The target is a DUF1492 domain-containing protein from Blautia, possibly a single domain of it, with this sequence: MQNNISIDQKKQYLKSYRSTLWNIQLLEDEIHMFQSFSNTPSYIIHPVCGTQAFTDYTSYRTQIDTQIARLQAKRLESIRYYRKILQCISTIEDPTEQTLLRLKYIHGNTLESIAETLNYSLRQIHNIHRHALEHLTIPAN

The starting design is a 65-residue minibinder: MKEFSKKFEEQFEKMFEVYERYKDKVDEELFKEMEEYIKKEEKILGDKVPLYKLMEEFLKRRLGQ

Folding the sequences together gives this model.
């Protein structure tokens, strides 16, 4: 469909926010792990061998600082993606479709959980999800 | 299986609360100013200040007065 944005492309656009949150959590976990090592005495320079241990201290600190900068950038990205997908979802006229997209792509609920919350069958929820994506307009920017 | 930690998710829920409170008054230009404010403050404070607190401080100063 050369003139239309595909359903998969619309899904990918909507996934940008929570995908960024997963990246933030990964970075936080990495930084926490590295900071834990830096609080441990010099044997953390470790185990790997030889003279590279001394170079590893300098590289280790540089790596931590690099990951902190990446974390800060990703935190700003999360705000931008949140705003963008909220604006995109708000253009949908059907309030059930809006609610479903917010529950799935902002709050991270599964379609099964959403069906239970909104008191629909799974088949109905899958149909509502598809119709919501068909109605969704991705901003050109 | 793998879920966000409760603490991690709570900070972003608070971010949503702050943004939702002011969203009707935040145009693209003000949003870009907010991003620049947060970027500057994170350089000074590091990652020790939650994102929602920086957002709230900026928006209160610009819109709450």
């Amino acid at each position: 469909m050369q003139n239309n944005i595909s359903i998969d492309q619309k899904k990918q656009y909507l996934k940008s926010y929570r995908s960024t949150l997963w990246n933030i959590q990964l970075l936080e976990d990495e930084i926490h792990m590295f900071q834990s090592f830096s609080n441990t005495p010099s044997y953390i320079i470790h185990p790997v061998c030889g003279t590279q241990a001394f170079t590893d201290y300098t590289s280790y600190r540089t790596q931590i600082d690099t990951q902190i900068a990446r974390l800060q950038a990703k935190r700003l990205e999360s705000i931008r993606y949140y705003r963008k997908i909220l604006q995109c979802i708000s253009t949908i006229e059907d309030p059930t479709e809006q609610t479903l997209l917010r529950l799935k792509y902002i709050h991270g609920n599964t379609l099964e959980s959403i069906a239970e919350t909104l008191n629909y069958s799974l088949r109905q929820i899958h149909n509502i999800h598809r119709h919501a994506l068909e109605h969704l307009t991705i901003p050109a920017n | 299986m793998k879920e966000f930690s409760k603490k991690f998710e709570e900070q972003f829920e608070k971010m949503f609360e702050v943004y939702e409170r002011y969203k009707d008054k935040v145009d693209e230009e003000l949003f870009k100013e907010m991003e620049e404010y947060i970027k500057k403050e994170e350089k000074i404070l590091g990652d020790k200040v939650p994102l929602y607190k920086l957002m709230e401080e900026f928006l209160k100063r610009r819109l709450g007065q």

The site lies on the target's helices. One stretch supplies Y17, R18, L21, W22, I24, Q25 and E28, while another runs from I68 and Q72 through R75, L76, S78, I79, R80, Y82 and R83 to L86, with I106 close by. The surface thus mixes hydrophobic side chains with several arginines, and the binder meets it with three helices and their loops. All the structures and binding effects described here are computed, and none has been measured.

The first design combines F4I, K39L and L51E, and the short version is that binding is likely much worse. In the starting design, the binder's F4 rests against the target's R18, L21, W22 and Q25, its K39 against target L76, and its L51 against target R75 and I79. The variant cannot be placed on the target with confidence, so there are no new contacts to read. Shrinking a ring or putting a charge beside target I79 could each be costly, but three simultaneous substitutions do not let us assign blame. The starting design stays.

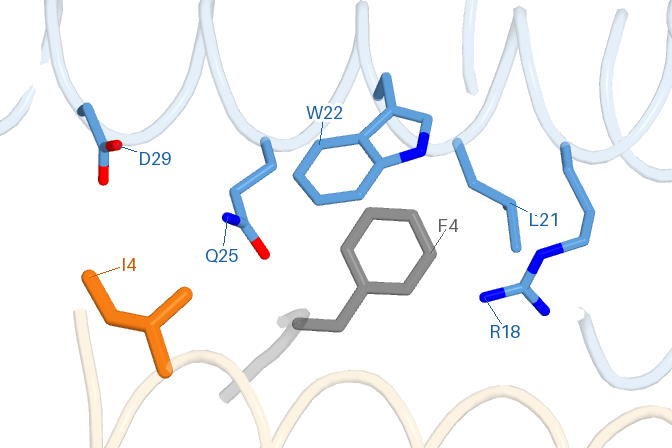
F4I overlaid on the earlier pose near target R18, L21, W22 and Q25, with the old side chain gray, the new one orange and target residues blue. Here and below, any dashes link polar atoms that lie close in one sampled model; only those that persist from model to model count as bonds in the text.

Upon I38N, the complex is predicted to form far less readily. The binder's I38, in its second helix, lies against the target's L76. Asparagine is of similar size, but its amide needs hydrogen-bond partners that a leucine side chain cannot offer. This mismatch may be why no reliable pose emerges, and isoleucine is retained.

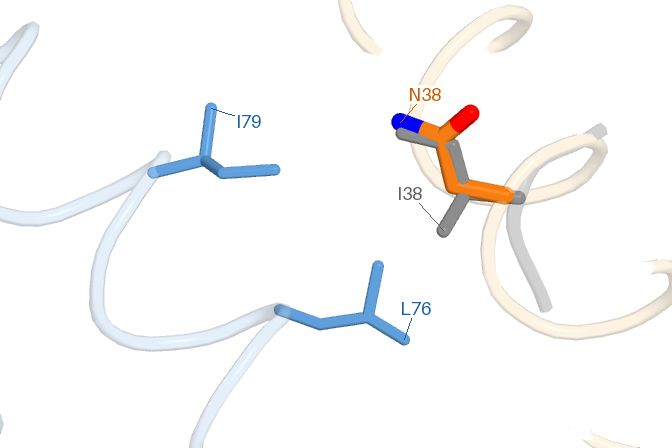
I38N overlaid on the earlier pose, with target L76 and I79.

Carrying F31P, the binder is expected to attach much less firmly. Its F31 sits in the second helix and covers the target's I79, R80 and R83. Proline removes that broad ring and also lacks the backbone NH that a helix uses for hydrogen bonding. Either lost packing or a distorted helix could explain why the model finds no convincing arrangement. The substitution is dropped.

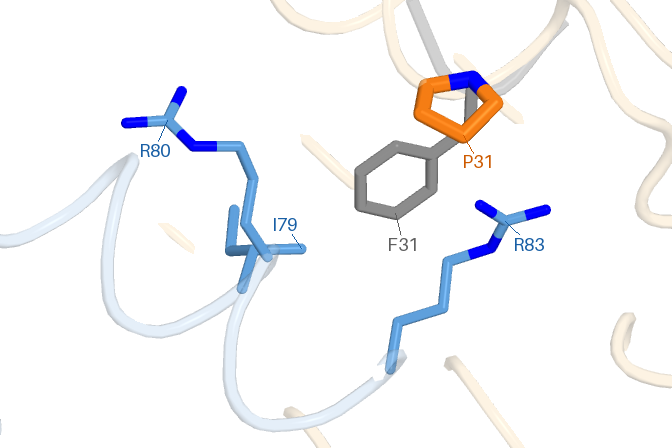
F31P overlaid on the earlier pose, with target I79, R80 and R83.

For the variant with F4H, Y19F, E35F and K39E, predicted affinity declines steeply. The binder's Y19 normally touches target Y82, R83 and L86 and hydrogen-bonds to R83, while its E35 forms a salt bridge with target R80. Phenylalanine can supply neither of those polar interactions. The other two substitutions alter the ring beside target W22 and reverse the charge beside target L76. With no trustworthy pose, the four effects cannot be separated, and none of the substitutions is kept.

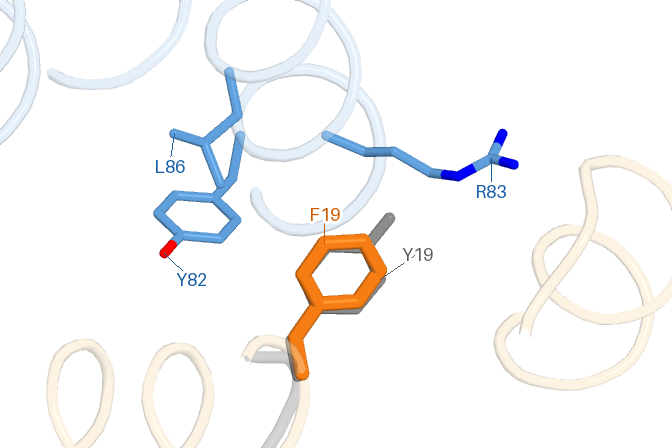
Y19F overlaid on the earlier pose, with target Y82, R83 and L86.

The model suggests that E35D leaves affinity far lower than before. The binder keeps its negative charge here, but aspartate is one methylene shorter than glutamate and less favorable in a helix. It may fail to reach the target's R80, although the variant's placement is too uncertain to check. Even a conservative substitution can matter when a salt bridge depends on distance. E35 stays.

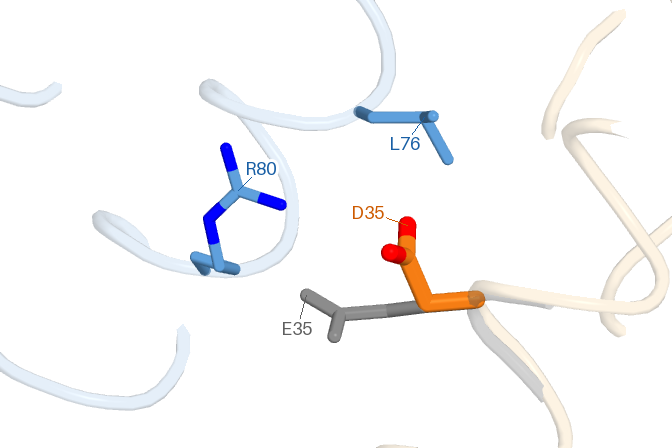
E35D overlaid on the earlier pose, with target L76 and R80.

The short version for E9R is that binding is likely unchanged. The binder's E9, in the first helix, forms a salt bridge with the target's R18, whereas arginine makes no consistent contact with the target. The binder's F8 also loses touch with target Q25. That salt bridge appears dispensable, perhaps because water competes well for the two charges. With nothing gained, the starting design remains the best design so far.

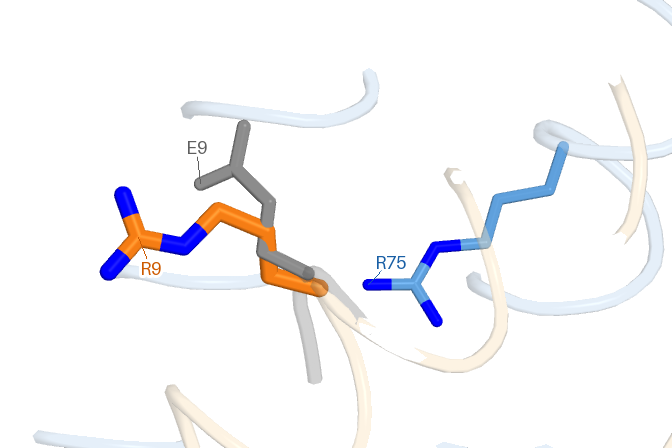
E9R with target R75, the old binder overlaid on the new pose.

Upon I38D, the modelled complex forms far less readily, and again no dependable pose is found. This substitution puts a negative charge where the binder's isoleucine meets the target's L76. Asparagine and aspartate are both polar and both relatively poor helix formers, so their shared result suggests a need for a hydrophobic side chain that sits comfortably in the helix. I38 is kept.

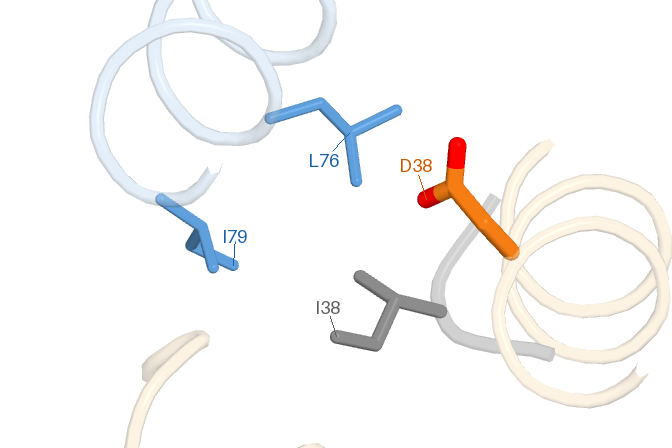
I38D overlaid on the earlier pose, with target L76 and I79.

Carrying D47N, the binder is predicted to attach more firmly. Its D47, in the loop after the second helix, only grazes the target's L71 and Q72, while asparagine settles against L71. The two side chains have nearly the same shape, so a plausible reading is that a neutral group is easier to hold near a leucine than a charged one. This becomes the best design so far.

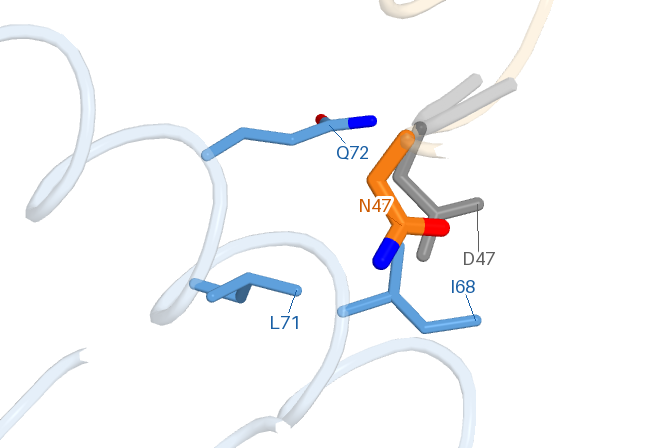
D47N with target I68, L71 and Q72.

For the design that adds K2R, Q11Y and E42M, computed affinity improves. Binder position 2 only brushes the target's W22 with either side chain. In the first helix, Q11 has little contact with target E28 and R75, but tyrosine both lies against R75 and hydrogen-bonds to it. In the second helix, methionine keeps E42's packing on target Q72 while giving up a backbone hydrogen bond to that residue and a salt bridge to target R75.

Elsewhere, the binder's Y19 reaches target I79, its E28 pairs with target R80, and its N47 hydrogen-bonds to target R75. Its E9 and E13 lose their links to target R18 and H107, respectively. The tyrosine is an appealing explanation, since aromatic rings pair well with arginine, but no variant tests it alone. All three substitutions are carried forward.

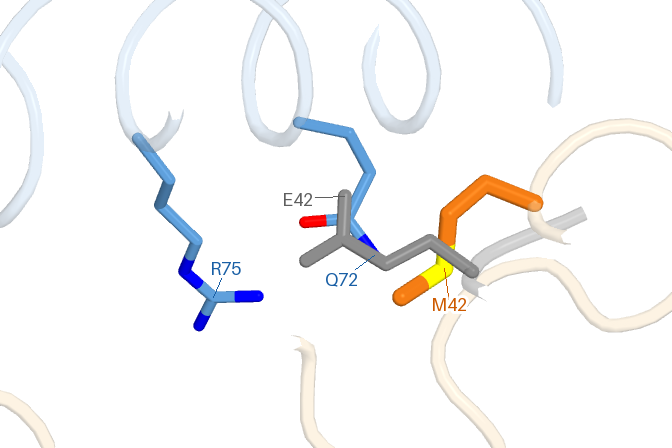
E42M with target Q72 and R75.

The model suggests that F12Y leaves affinity about where it was. The binder's F12, in the first helix, contacts the target's L21, I24 and R75. Tyrosine preserves all of this and adds hydrogen bonds to target E28 and R75. New hydrogen bonds need not bring a net gain, because their partners must give up bonds to water, and that may be the case here. The best design so far keeps phenylalanine.

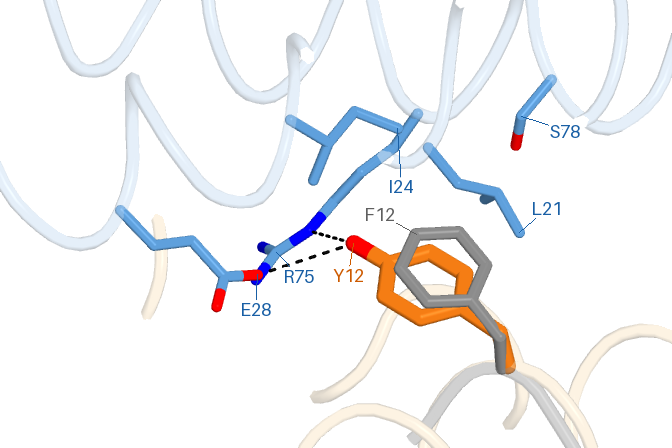
F12Y with target L21, I24, E28, R75 and S78.

The short version for F31H is that binding is likely much worse. Histidine retains a ring where the binder meets target I79, R80 and R83, but it is smaller and more polar than phenylalanine, and the variant has no credible pose. Since histidine does not break a helix as proline does, the two results together suggest that the large hydrophobic ring itself matters. F31 stays.

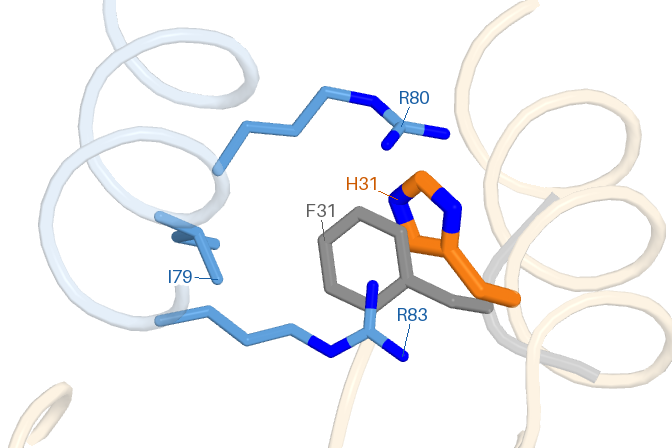
F31H overlaid on the earlier pose, with target I79, R80 and R83.

Upon F8E, M15F and Y19L together, the complex is expected to form far less readily. All three lie in the binder's first helix, where F8 contacts target L21, I24, Q25 and E28, M15 contacts target I79, and Y19 contacts target I79, Y82 and R83. Glutamate brings a charge to a partly hydrophobic patch that already holds an acid, phenylalanine is stiffer than methionine, and leucine cannot make tyrosine's hydrogen bond to target R83. Any of these might contribute, and the model gives no firm pose to distinguish them. The set is discarded.

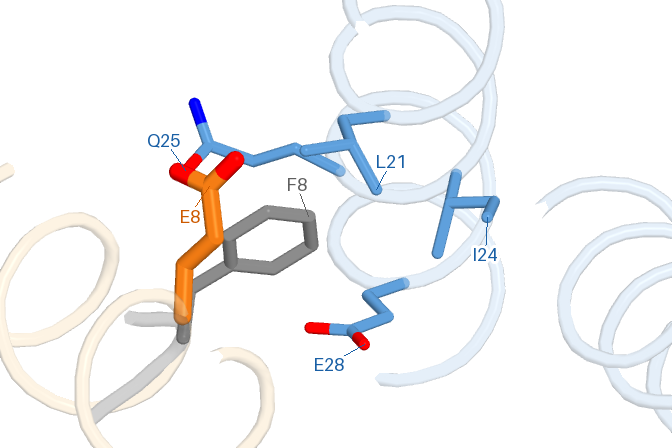
F8E overlaid on the earlier pose, with target L21, I24, Q25 and E28.

Carrying N47W, the binder is predicted to attach with about equal firmness. The loop trades asparagine's hydrogen bond to target R75 for tryptophan's packing against target I68 and Q72, and the binder's Y19 loses contact with target I79. These changes may roughly cancel. Two very different neutral side chains do similarly well here, consistent with the idea that shedding aspartate's charge was the useful step. N47 is retained.

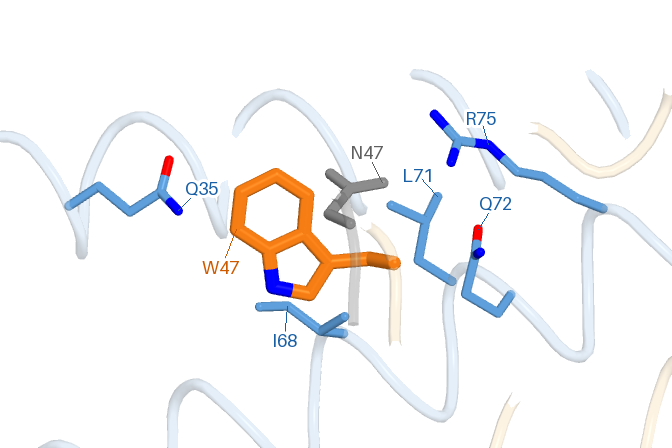
N47W with target Q35, I68, L71, Q72 and R75.

For the F4Y variant, predicted affinity declines. Near the binder's N-terminus, F4 touches the target's R18, L21, W22 and Q25, whereas tyrosine keeps only W22 and Q25. The added hydroxyl finds no hydrogen-bond partner on the target and may push the ring away from the other two residues. Phenylalanine stays.

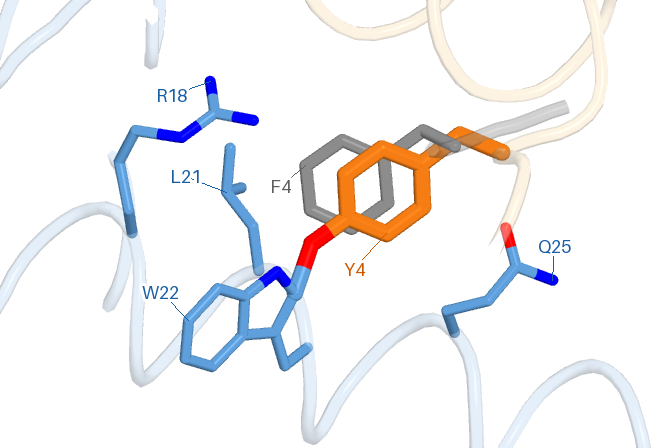
F4Y with target R18, L21, W22 and Q25.

The model suggests that F8L leaves affinity higher than before. Leucine keeps the binder in touch with target I24 and Q25 but gives up the ring's contacts with target L21 and E28. Meanwhile, the binder's S5 gains a hydrogen bond to target Q25, its F12 reaches target S78, and its D27 makes a backbone hydrogen bond to target R83. Its F4 loses target Q25, and its F16 and Y19 lose target I79. The contacts at position 8 alone do not explain the gain, but a smaller hydrophobic side chain may let the helix settle more favorably. This is now the best design so far.

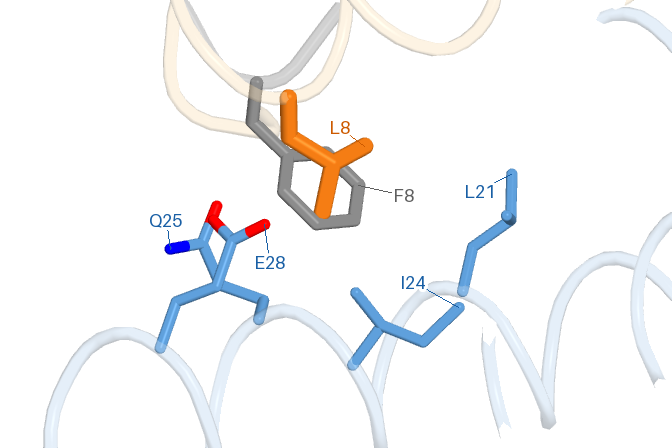
F8L with target L21, I24, Q25 and E28.

The short version for R2K, F12Y, F16H and D27P together is that binding is likely better. Lysine, restored at binder position 2, lies against target W22 as arginine did. Y12 keeps the packing on target L21, I24 and S78, loses target R75, and hydrogen-bonds to S78. H16 preserves the first helix's contact with target Y17 and Y82 while adding a hydrogen bond to Y17. Proline at loop position 27 gives up the backbone hydrogen bond to target R83 and scarcely touches it, though it may stiffen the loop.

The binder's M15 also gains contact with target Y17 and Y82, and its Y19 with target L86. F12Y made no clear difference alone in an earlier background, so any benefit from it here would seem to depend on its surroundings. No single substitution can take the credit, and all four are kept.

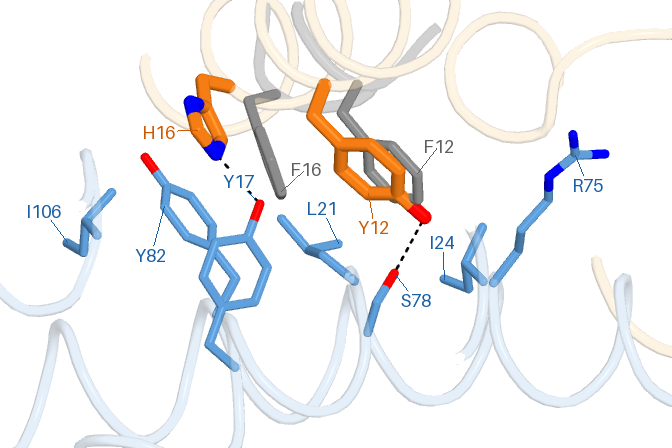
F12Y and F16H with target Y17, L21, I24, R75, S78, Y82 and I106.

That design is the best overall. It has a confidently modelled interface and is predicted to bind far better than the start, from which it differs by F8L, Q11Y, F12Y, F16H, D27P, E42M and D47N. Its sequence is: MKEFSKKLEEYYEKMHEVYERYKDKVPEELFKEMEEYIKKEMKILGNKVPLYKLMEEFLKRRLGQ

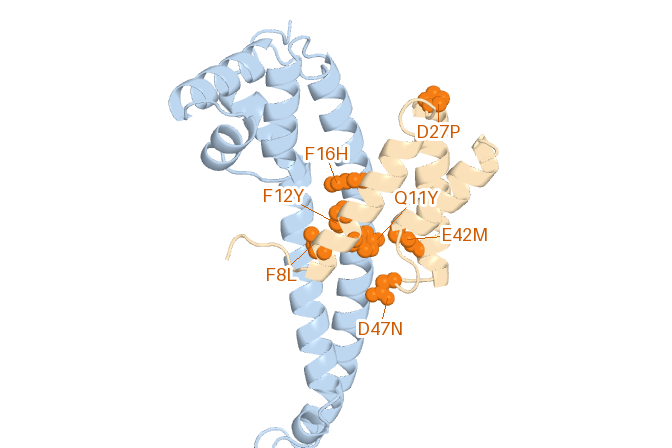
The whole final complex, with the target pale blue, the binder pale orange and side chains that differ from the start as orange spheres.

For this target, the predictions favor hydrophobic packing supported by well-placed polar groups. The clearest preferences are on the binder's second helix: phenylalanine at 31 over target I79, R80 and R83, glutamate at 35 reaching target R80, and isoleucine at 38 against target L76. They also favor phenylalanine at binder position 4 beside target L21 and W22, leucine at 8 beside target I24, and a neutral residue at 47. The binder's Y11, Y12, H16 and M42 belong to favored combinations, while its M15, Y19, K39 and L51 make contacts worth preserving, although their individual importance is untested.

The changes to avoid, on these predictions, are proline or histidine at binder position 31, a shorter acid at 35, small polar side chains at 38 and tyrosine at 4. The salt bridge from binder position 9 appears optional, and an extra hydrogen bond or a larger side chain is no guarantee of better predicted binding.